Nanobody mutants against an RluA family pseudouridine synthase

Target, an RluA family pseudouridine synthase from Thermodesulfobacteriota: MKGSIILPEILYEDKHILVINKPPGLIIQGAKKDKESLLTILKNFIKKRDNKAGNVFLGIVHRLDKKVSGALVFAKRSKSAKRLFESFQKKEIIKLYLAVVEGVLKGEGIWEDYLLWDSKKRKTVVLKEASKNTKKAITFYFTLYNFKNRTFVLLFPITGRKHQLRAVLFKRGYPIIGDIKYGSKKRILNGKAILLHSLYLSFPHPINKEKLEFWAKVPDYFFFNVKHKEKILRLLKNVHKYLNRIKYEENKNFK

Starting nanobody binder, numbered sequentially along the chain: EVQLVESGGGLVQPGRSLTLSCAASGFTIESYLMGWYRQAPGKQRELVAAIHGMVPNYADSVKGRFTISRDNAKNSIYLQMNSLRPEDTALYYCARLRNLLFGYEVPVWGQGTQVTVSS

The two are predicted to dock like this:
């Protein structure tokens, strides 16, 4: 007798989009073990729930790595997928991550890095200087608190490069806990997870353009101390301020 | 002006049913997190049910008995209350909510509608 398929927490759904809290250890879509992928689970759920005879459309507009948890949005219509993808390209999306890193990271600031994807090692390398194959990465970070030689850090990646947060933290000597590929000394949940969580996702609705925002509950295995919640809210306001400044600089350059 | 106007309250016998309505004006409810709170005499307001898009959420005390729904064409939400009990007696408020990491905040309250469950 097979057990039930575990459905991720659904944060929001209408006829255009589906927003979930992705669990760790689950690929979004893949050739190998695709029956266990997030996309397959969600499509089967919608098909059964809505008694659909045909195929269910569910468009991927952004990704979280297999071992990363948190907020993720899917498009339920192709038109919505196109519009959401455009919003990602126009920097109309705010993604805020919570990470727990090894070591004592202090302060806050903006990191600028040059990233190169190594397809043979399936790993992102951080380089000191730009070259023809690198992509610029910009990451804002905010230290929340330290506990037992670990740091809870809030991260706002202004760019969305492959493995960006994992690579830039590793380069600076603060590997994400559980991230063996990027320097961690410990495994979490038998290798299912790293302590990186998509905490907050905000974007314009693809049809009515209303600003939507979603908080994904922090998994219990982070042991996040909720007394620091007011600092997170204050820092989110700073993220909006920085984003507005970036848009102003871009408009100024195109006069 | 943003407003929420509740209706449908009243006096009912235990075990009976009642439907509350909330009409919104000044904004379109479709994408907002909307819900119902209640306040019994001498107690604090508590969440009864919330709905965001098509996704409902319920307080444990009402799960299985109450159903929240929305009608975007009428810009309204509803609370179907079945198997009413005396402890459901309260002033019921419609609310527009904002989900936070650690709970909800309520930027907009309705005026409330009284539900009394009595023999």
């Amino acid at each position: 007798m097979k057990g039930s398929i575990i459905l991720p927490e659904i944060l929001y759904e209408d006829k255009h989009i589906l927003v979930i809290n992705k669990p760790p250890g689950l690929i979004i879509q893949g050739a190998k073990k695709d029956k266990e992928s997030l996309l397959t689970i969600l499509k089967n759920f919608i098909k059964k729930r809505d008694n659909k005879a045909g195929n269910v459309f569910l468009g991927i507009v952004h990704r979280l790595d297999k071992k990363v948890s948190g907020a993720l949005v899917f498009a339920k219509r192709s038109k919505s997928a196109k519009r959401l993808f455009e919003s990602f390209q126009k920097k109309e999306i705010i993604k805020l991550y919570l990470a727990v890193v090894e070591g004592v990271l202090k302060g806050e600031g903006i990191w600028e890095d040059y990233l190169l994807w190594d397809s043979k090692k399936r790993k992102t390398v951080v380089l000191k200087e730009a070259s023809k194959n690198t992509k610029k990465a910009i990451t804002f970070y905010f230290t929340l608190y330290n506990f037992k030689n670990r740091t809870f850090v809030l991260l706002f990646p202004i760019t969305g490069r492959k493995h960006q947060l994992r690579a830039v933290l590793f380069k600076r000597g603060y590997p994400i806990i559980g991230d063996i590929k990027y320097g961690s000394k410990k495994r979490i949940l038998n290798g299912k997870a790293i302590l990186l969580h998509s905490l907050y996702l905000s974007f314009p609705h693809p049809i009515n353009k209303e600003k939507l925002e979603f908080w994904a509950k922090v998994p219990d295995y982070f042991f996040f101390n909720v007394k620091h919640k007011e600092k997170i809210l204050r820092l989110l306001k700073n993220v909006h301020k920085y984003l507005n400044r970036i848009k102003y600089e871009e408009n100024k350059n195109f006069k | 002006e943003v407003q929420l106007v509740e209706s449908g309250g009243g006096l009912v016998q235990p075990g009976r049913s009642l439907t509350l309505s909330c009409a919104a004006s000044g904004f379109t409810i479709e994408s907002y997190l909307m819900g119902w709170y209640r306040q019994a005499p001498g107690k604090q307001r508590e969440l009864v049910a919330a709905i965001h898009g098509m996704v409902p959420n319920y307080a444990d005390s009402v799960k299985g008995r109450f159903t929240i729904s929305r009608d975007n064409a009428k810009n309204s939400i509803y609370l179907q209350m079945n198997s009413l009990r005396p402890e459901d007696t309260a002033l019921y408020y419609c609310a527009r909510l904002r989900n936070l990491l650690f709970g909800y905040e309520v930027p907009v309250w309705g005026q409330g509608t009284q539900v009394t469950v009595s023999s």

All structures and binding outcomes here are computed predictions, not measurements.

1. What is the predicted outcome of the binder's CDR3 swap L100->G on complex formation? Result: Complex formation is predicted to be strongly disfavoured. L100 only grazes target W215, yet the mutant cannot be placed reliably on the target. Glycine may leave the loop too flexible. The starting design remains the parent sequence, the best so far.

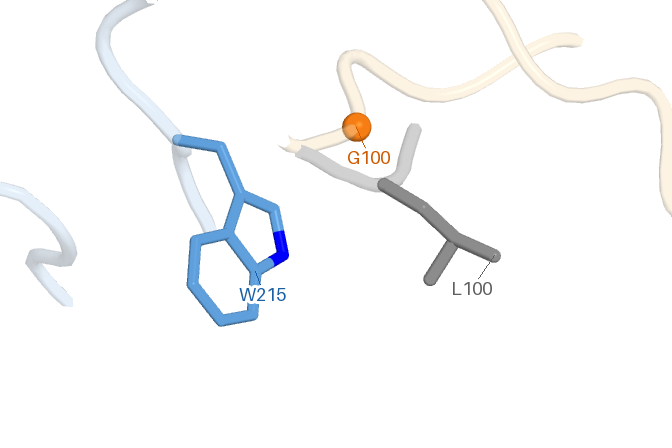
Binder swap L100->G beside target W215, with the old side chain gray, the new residue orange and the target blue. In every panel, a dashed line is a polar contact in that particular model; the text goes by what most predictions agree on, which may be fewer bonds.

2. Does N99->P in CDR3 damage binding to the target? Result: It doesn't; predicted binding improves. Proline keeps the backbone hydrogen bond to target W215, although binder S31 loses its hydrogen bond to target E210. The contacts don't explain the gain, but proline's ring may hold the loop in a suitable shape. This mutant becomes the parent sequence.

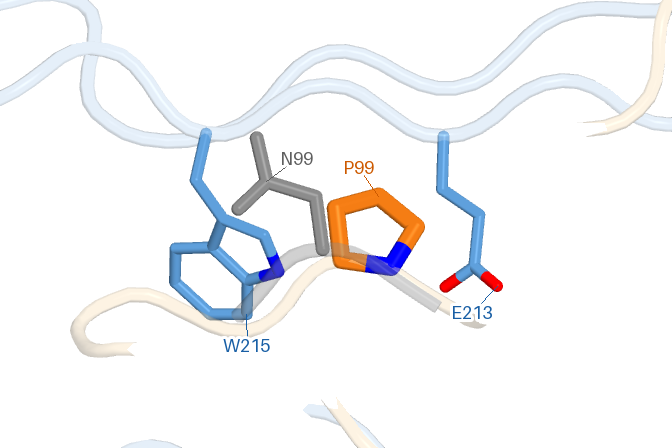
N99->P with target E213 and W215.

3. If the binder carried G53->A in CDR2, would its binding get stronger? Result: No, it is predicted to weaken greatly instead. G53 lightly brushes target Y12 and E13, and with alanine no dependable binding arrangement emerges. Even a methyl group may be too much here, or the backbone may need a turn that favours glycine.

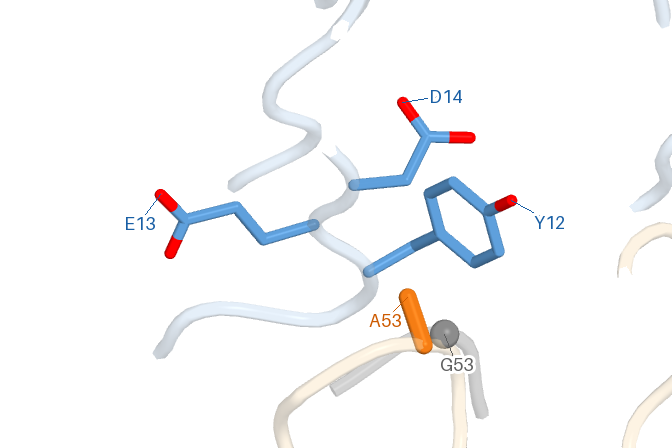
G53->A laid onto the parent sequence's pose, with target Y12, E13 and D14.

4. What's G53->E in CDR2 likely to do to binding? Result: It is expected to diminish it sharply. Glycine's slight contact with target Y12 and E13 again gives way to an uncertain placement. Target E13 and D14 could repel glutamate, but neutral alanine also fares badly, so size or backbone shape is the likelier cause.

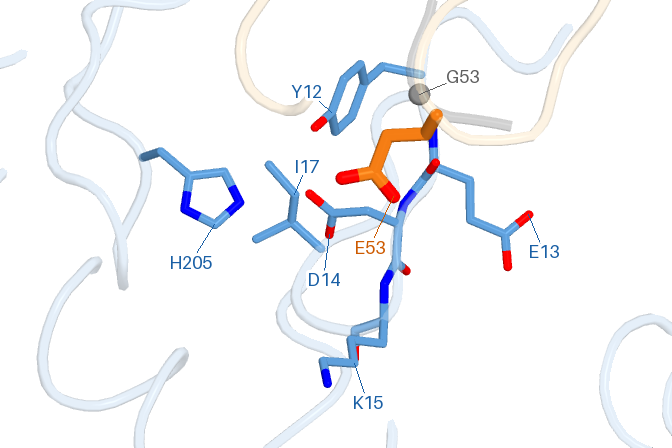
G53->E laid onto the parent sequence's pose, with target Y12, E13, D14, K15, I17 and H205.

5. What binding outcome is expected of S31->G in CDR1, relative to the parent sequence? Result: Binding is predicted to be severely impaired. S31 makes only glancing contact with target Y12, H205, N208, E210 and L212, but without it the binder's position becomes uncertain. Serine may fit this partly polar spot while keeping the loop steadier than glycine does.

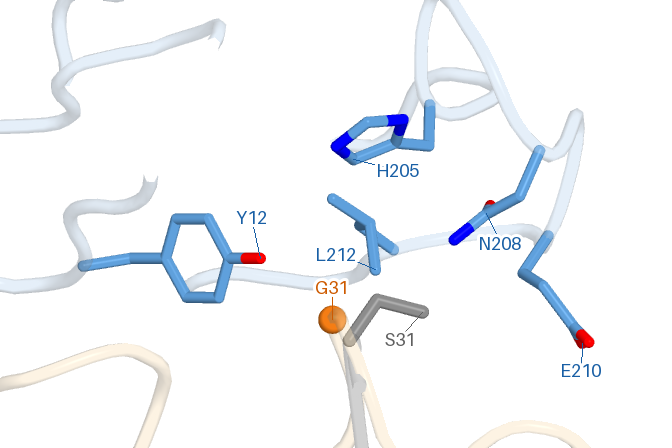
S31->G among target Y12, H205, N208, E210 and L212.

6. How is M54->W in CDR2 predicted to affect complex formation? Result: Complex formation is predicted to be strongly favoured. Tryptophan keeps methionine's backbone-to-backbone hydrogen bond with target E13 and lies against E13, D14 and K15. Its broad ring plausibly covers this loop-edge surface better. Elsewhere, binder S31 gains a hydrogen bond to target N208, binder L33 meets target Y12, and binder H52 trades contact with target F214 for a hydrogen bond to the target's L11 backbone. This mutant becomes the parent sequence.

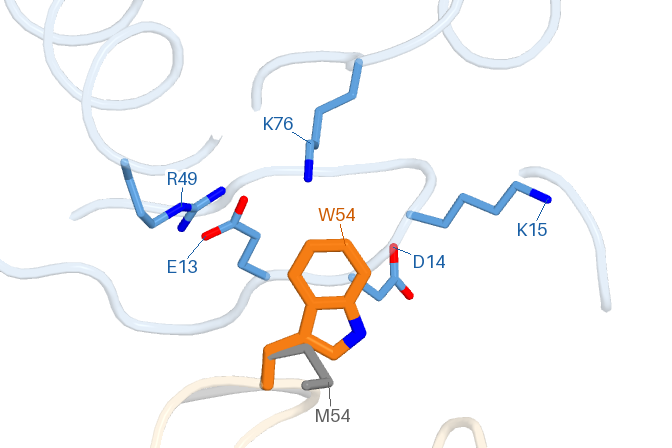
M54->W with target E13, D14, K15, R49 and K76.

7. Does L100->F in CDR3 damage binding? Result: It does; predicted binding suffers badly. Leucine just reaches target W215 and L233, whereas phenylalanine rests against L233. That firmer contact doesn't explain the loss. Since glycine also does poorly, the position may need leucine's intermediate size and shape.

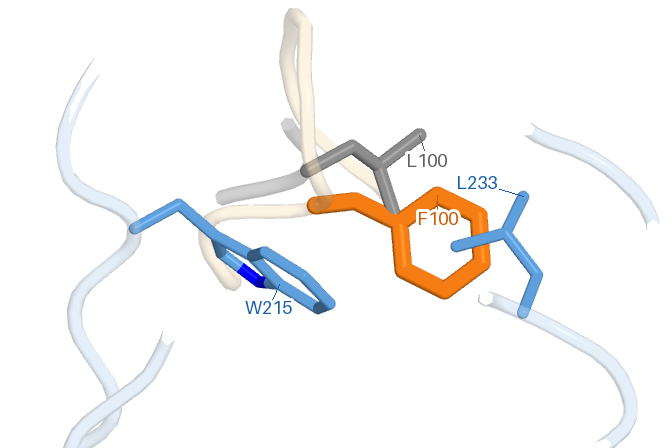
L100->F with target W215 and L233.

8. If the binder carried V55->K in CDR2, would its binding get stronger? Result: No, it is expected to become much weaker. Valine sits against target Y12 and E13, while lysine contacts target I10 instead, and binder P99 loses its packing with target E213. A long, charged chain probably suits this surface less well than a compact, nonpolar one.

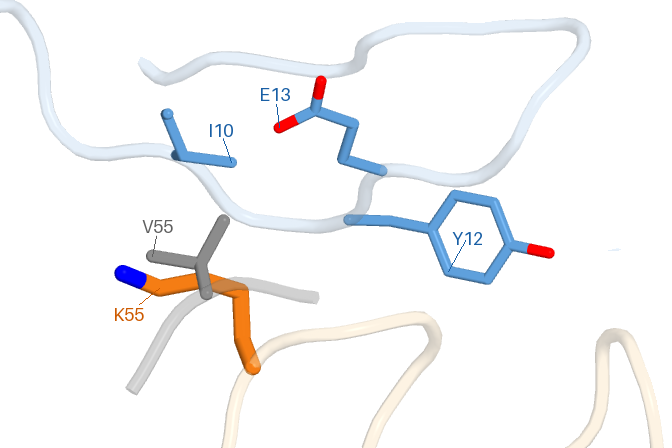
V55->K with target I10, Y12 and E13.

9. What's S31->G in CDR1 likely to do to binding now that the binder carries W54? Result: It is predicted to diminish it greatly. Serine's hydrogen bond to target N208 disappears, and the binder shifts so that G31 bonds backbone to backbone with target I10. Binder L101 picks up target K229 and I232, but binder L33, H52 and V55 lose contacts with target Y12, L11 and E13, respectively. Serine seems to help set the binder's orientation.

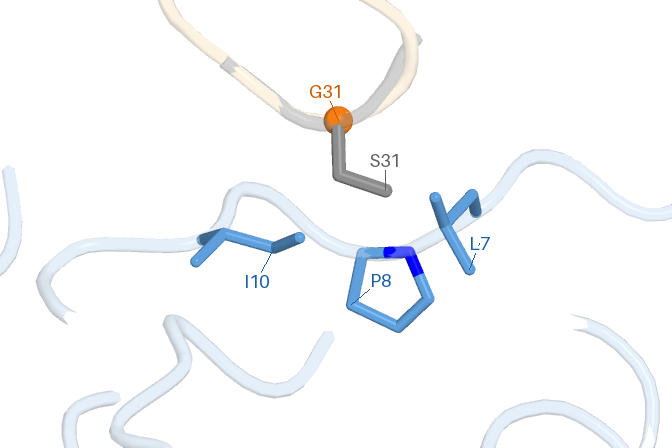
S31->G with the old binder laid onto the new pose, beside target L7, P8 and I10.

10. What is the expected outcome of W54->D in CDR2, relative to the parent sequence? Result: Modelled binding is heavily impaired. Aspartate retains the backbone hydrogen bond and packing with target E13 but gives up D14 and K15, and binder P99 no longer rests on target E213. The small side chain probably covers too little, and it brings negative charge near two acidic residues.

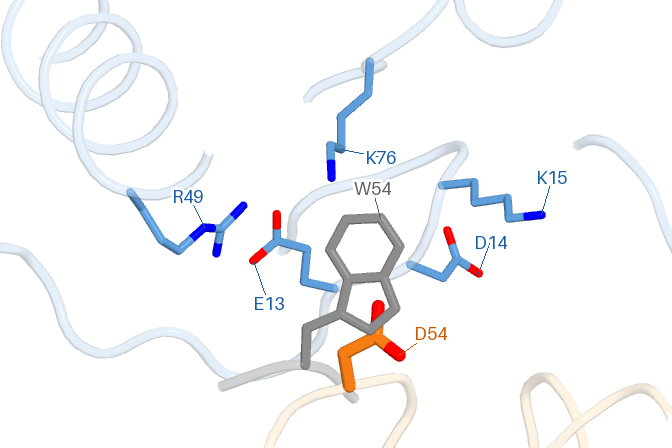
W54->D with target E13, D14, K15, R49 and K76.

11. What is the predicted effect of V55->N in CDR2 on complex formation? Result: Complex formation is predicted to be strongly disfavoured. Asparagine exchanges valine's packing against target Y12 and E13 for contact with L11 and a hydrogen bond to the I10 backbone. Binder L33 loses target Y12, and binder H52 loses its bond to target L11. As with lysine, a polar group appears to be a poor substitute for valine's nonpolar fit.

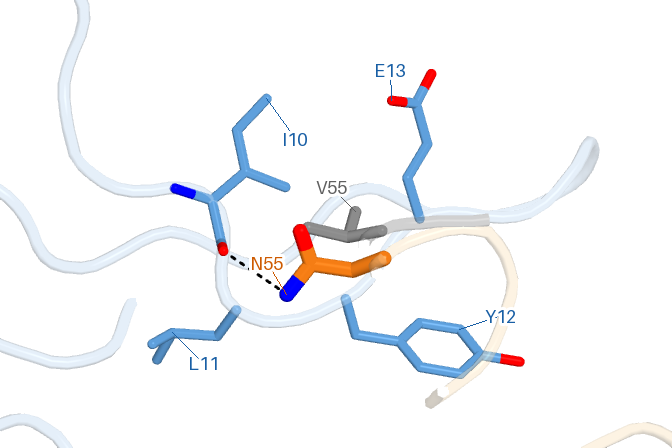
V55->N with target I10, L11, Y12 and E13.

12. Does Y32->R in CDR1 damage binding? Result: It doesn't; computed binding improves. Tyrosine scarcely meets target E210, whereas positively charged arginine forms a salt bridge with it. Binder H52 regains target F214 and drops its bond to target L11, while binder L33 and V55 lose target Y12 and E13, respectively. The charge pairing apparently outweighs these losses, and this mutant becomes the parent sequence.

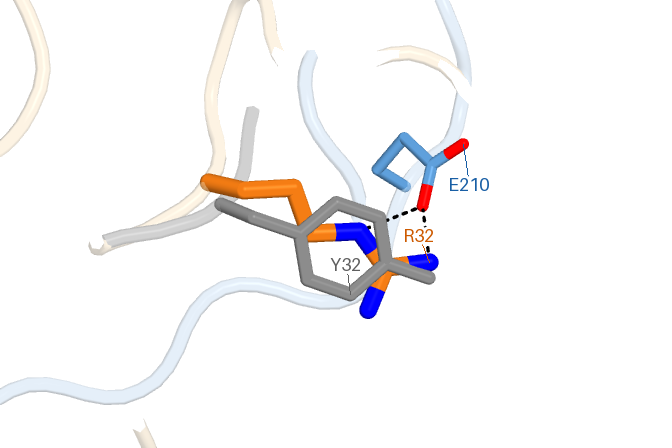
Y32->R with the old binder laid onto the new pose, beside target E210.

13. If the binder carried R32->E in CDR1, would its binding get stronger? Result: No, it is predicted to weaken instead. The salt bridge is replaced by a negative charge close to target E210, which presumably repels it. Binder V55 regains target E13, but binder L101 loses target L236.

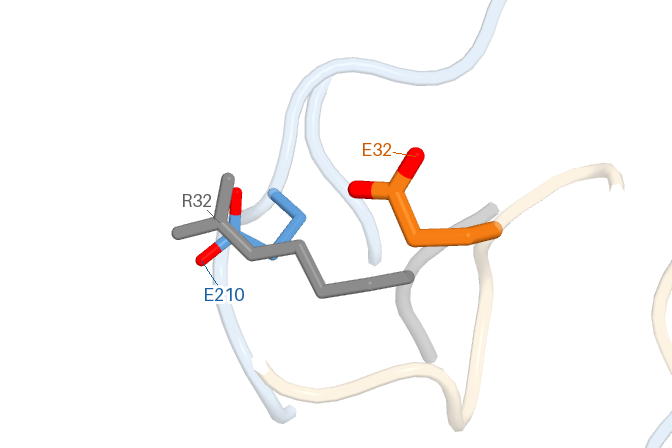
R32->E beside target E210.

14. What's L101->A in CDR3 likely to do to binding? Result: It is expected to diminish it. Leucine nestles among target L199, W215, L236 and V239, while alanine reaches only W215. Binder L100 gains contact with target L233, but that seems insufficient to offset an underfilled hydrophobic patch.

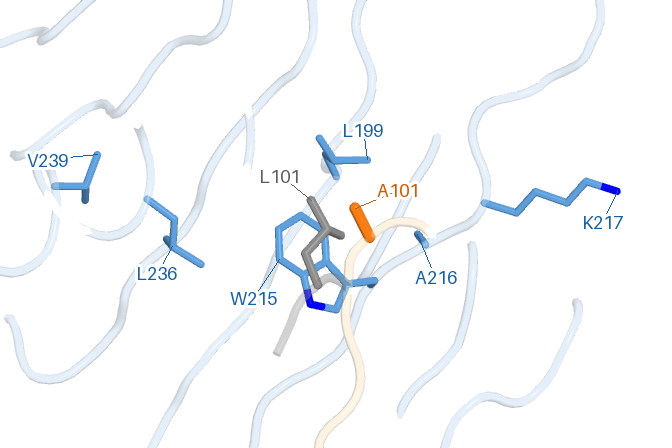
L101->A with target L199, W215, A216, K217, L236 and V239.

15. What binding outcome is expected of G53->Y in CDR2, relative to the parent sequence? Result: Binding is predicted to be severely impaired. Glycine skims target Y12 and E13, and the tyrosine mutant has no trustworthy placement. Small, acidic and aromatic replacements all fare alike, suggesting that this position needs glycine's lack of bulk or its backbone freedom.

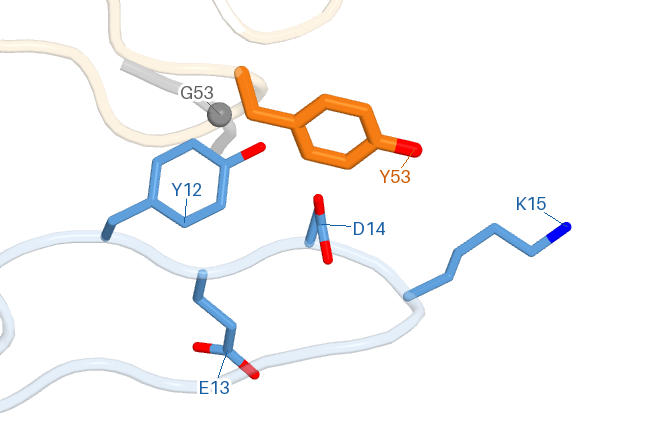
G53->Y with target Y12, E13, D14 and K15.

The best design overall carries Y32->R + M54->W + N99->P. It is predicted to bind far better than the start, and its interface is modelled with confidence.

Final sequence: EVQLVESGGGLVQPGRSLTLSCAASGFTIESRLMGWYRQAPGKQRELVAAIHGWVPNYADSVKGRFTISRDNAKNSIYLQMNSLRPEDTALYYCARLRPLLFGYEVPVWGQGTQVTVSS

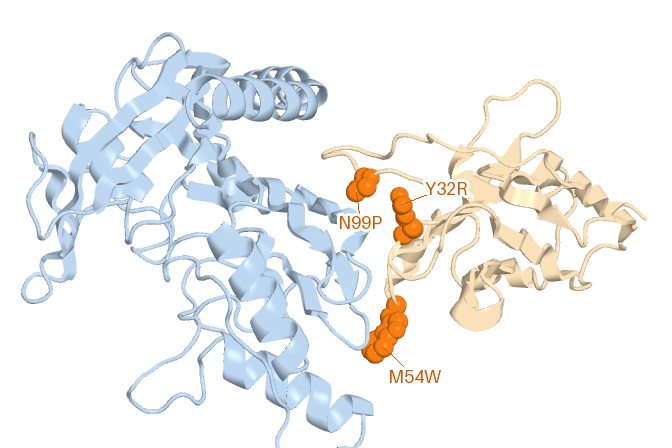
The whole final complex, with the target pale blue, the binder pale orange and the side chains that differ from the start as orange spheres.

Against this target, the predictions favour a binder that engages with all three loops. In CDR1, they favour serine at 31, hydrogen-bonded to target N208, and a positive side chain at 32 facing target E210. In CDR2, they favour glycine at 53, a broad aromatic ring at 54 over target E13, D14 and K15, and compact, nonpolar valine at 55 against target I10, L11 and Y12. In CDR3, they favour proline at 99 beside target W215, leucine at 100 by target H240, and leucine at 101 filling the hydrophobic patch.

Other binder positions contribute modelled contacts but are untested by swaps: H52 lies against target Y12 and F214, R98 forms a salt bridge with target E213, and F102 meets target L233, L236 and K237.

In the binder, the predictions argue against glycine at 31, acidic residues at 32 or 54, a side chain at 53, polar or charged residues at 55, glycine or phenylalanine at 100, and a shortened side chain at 101.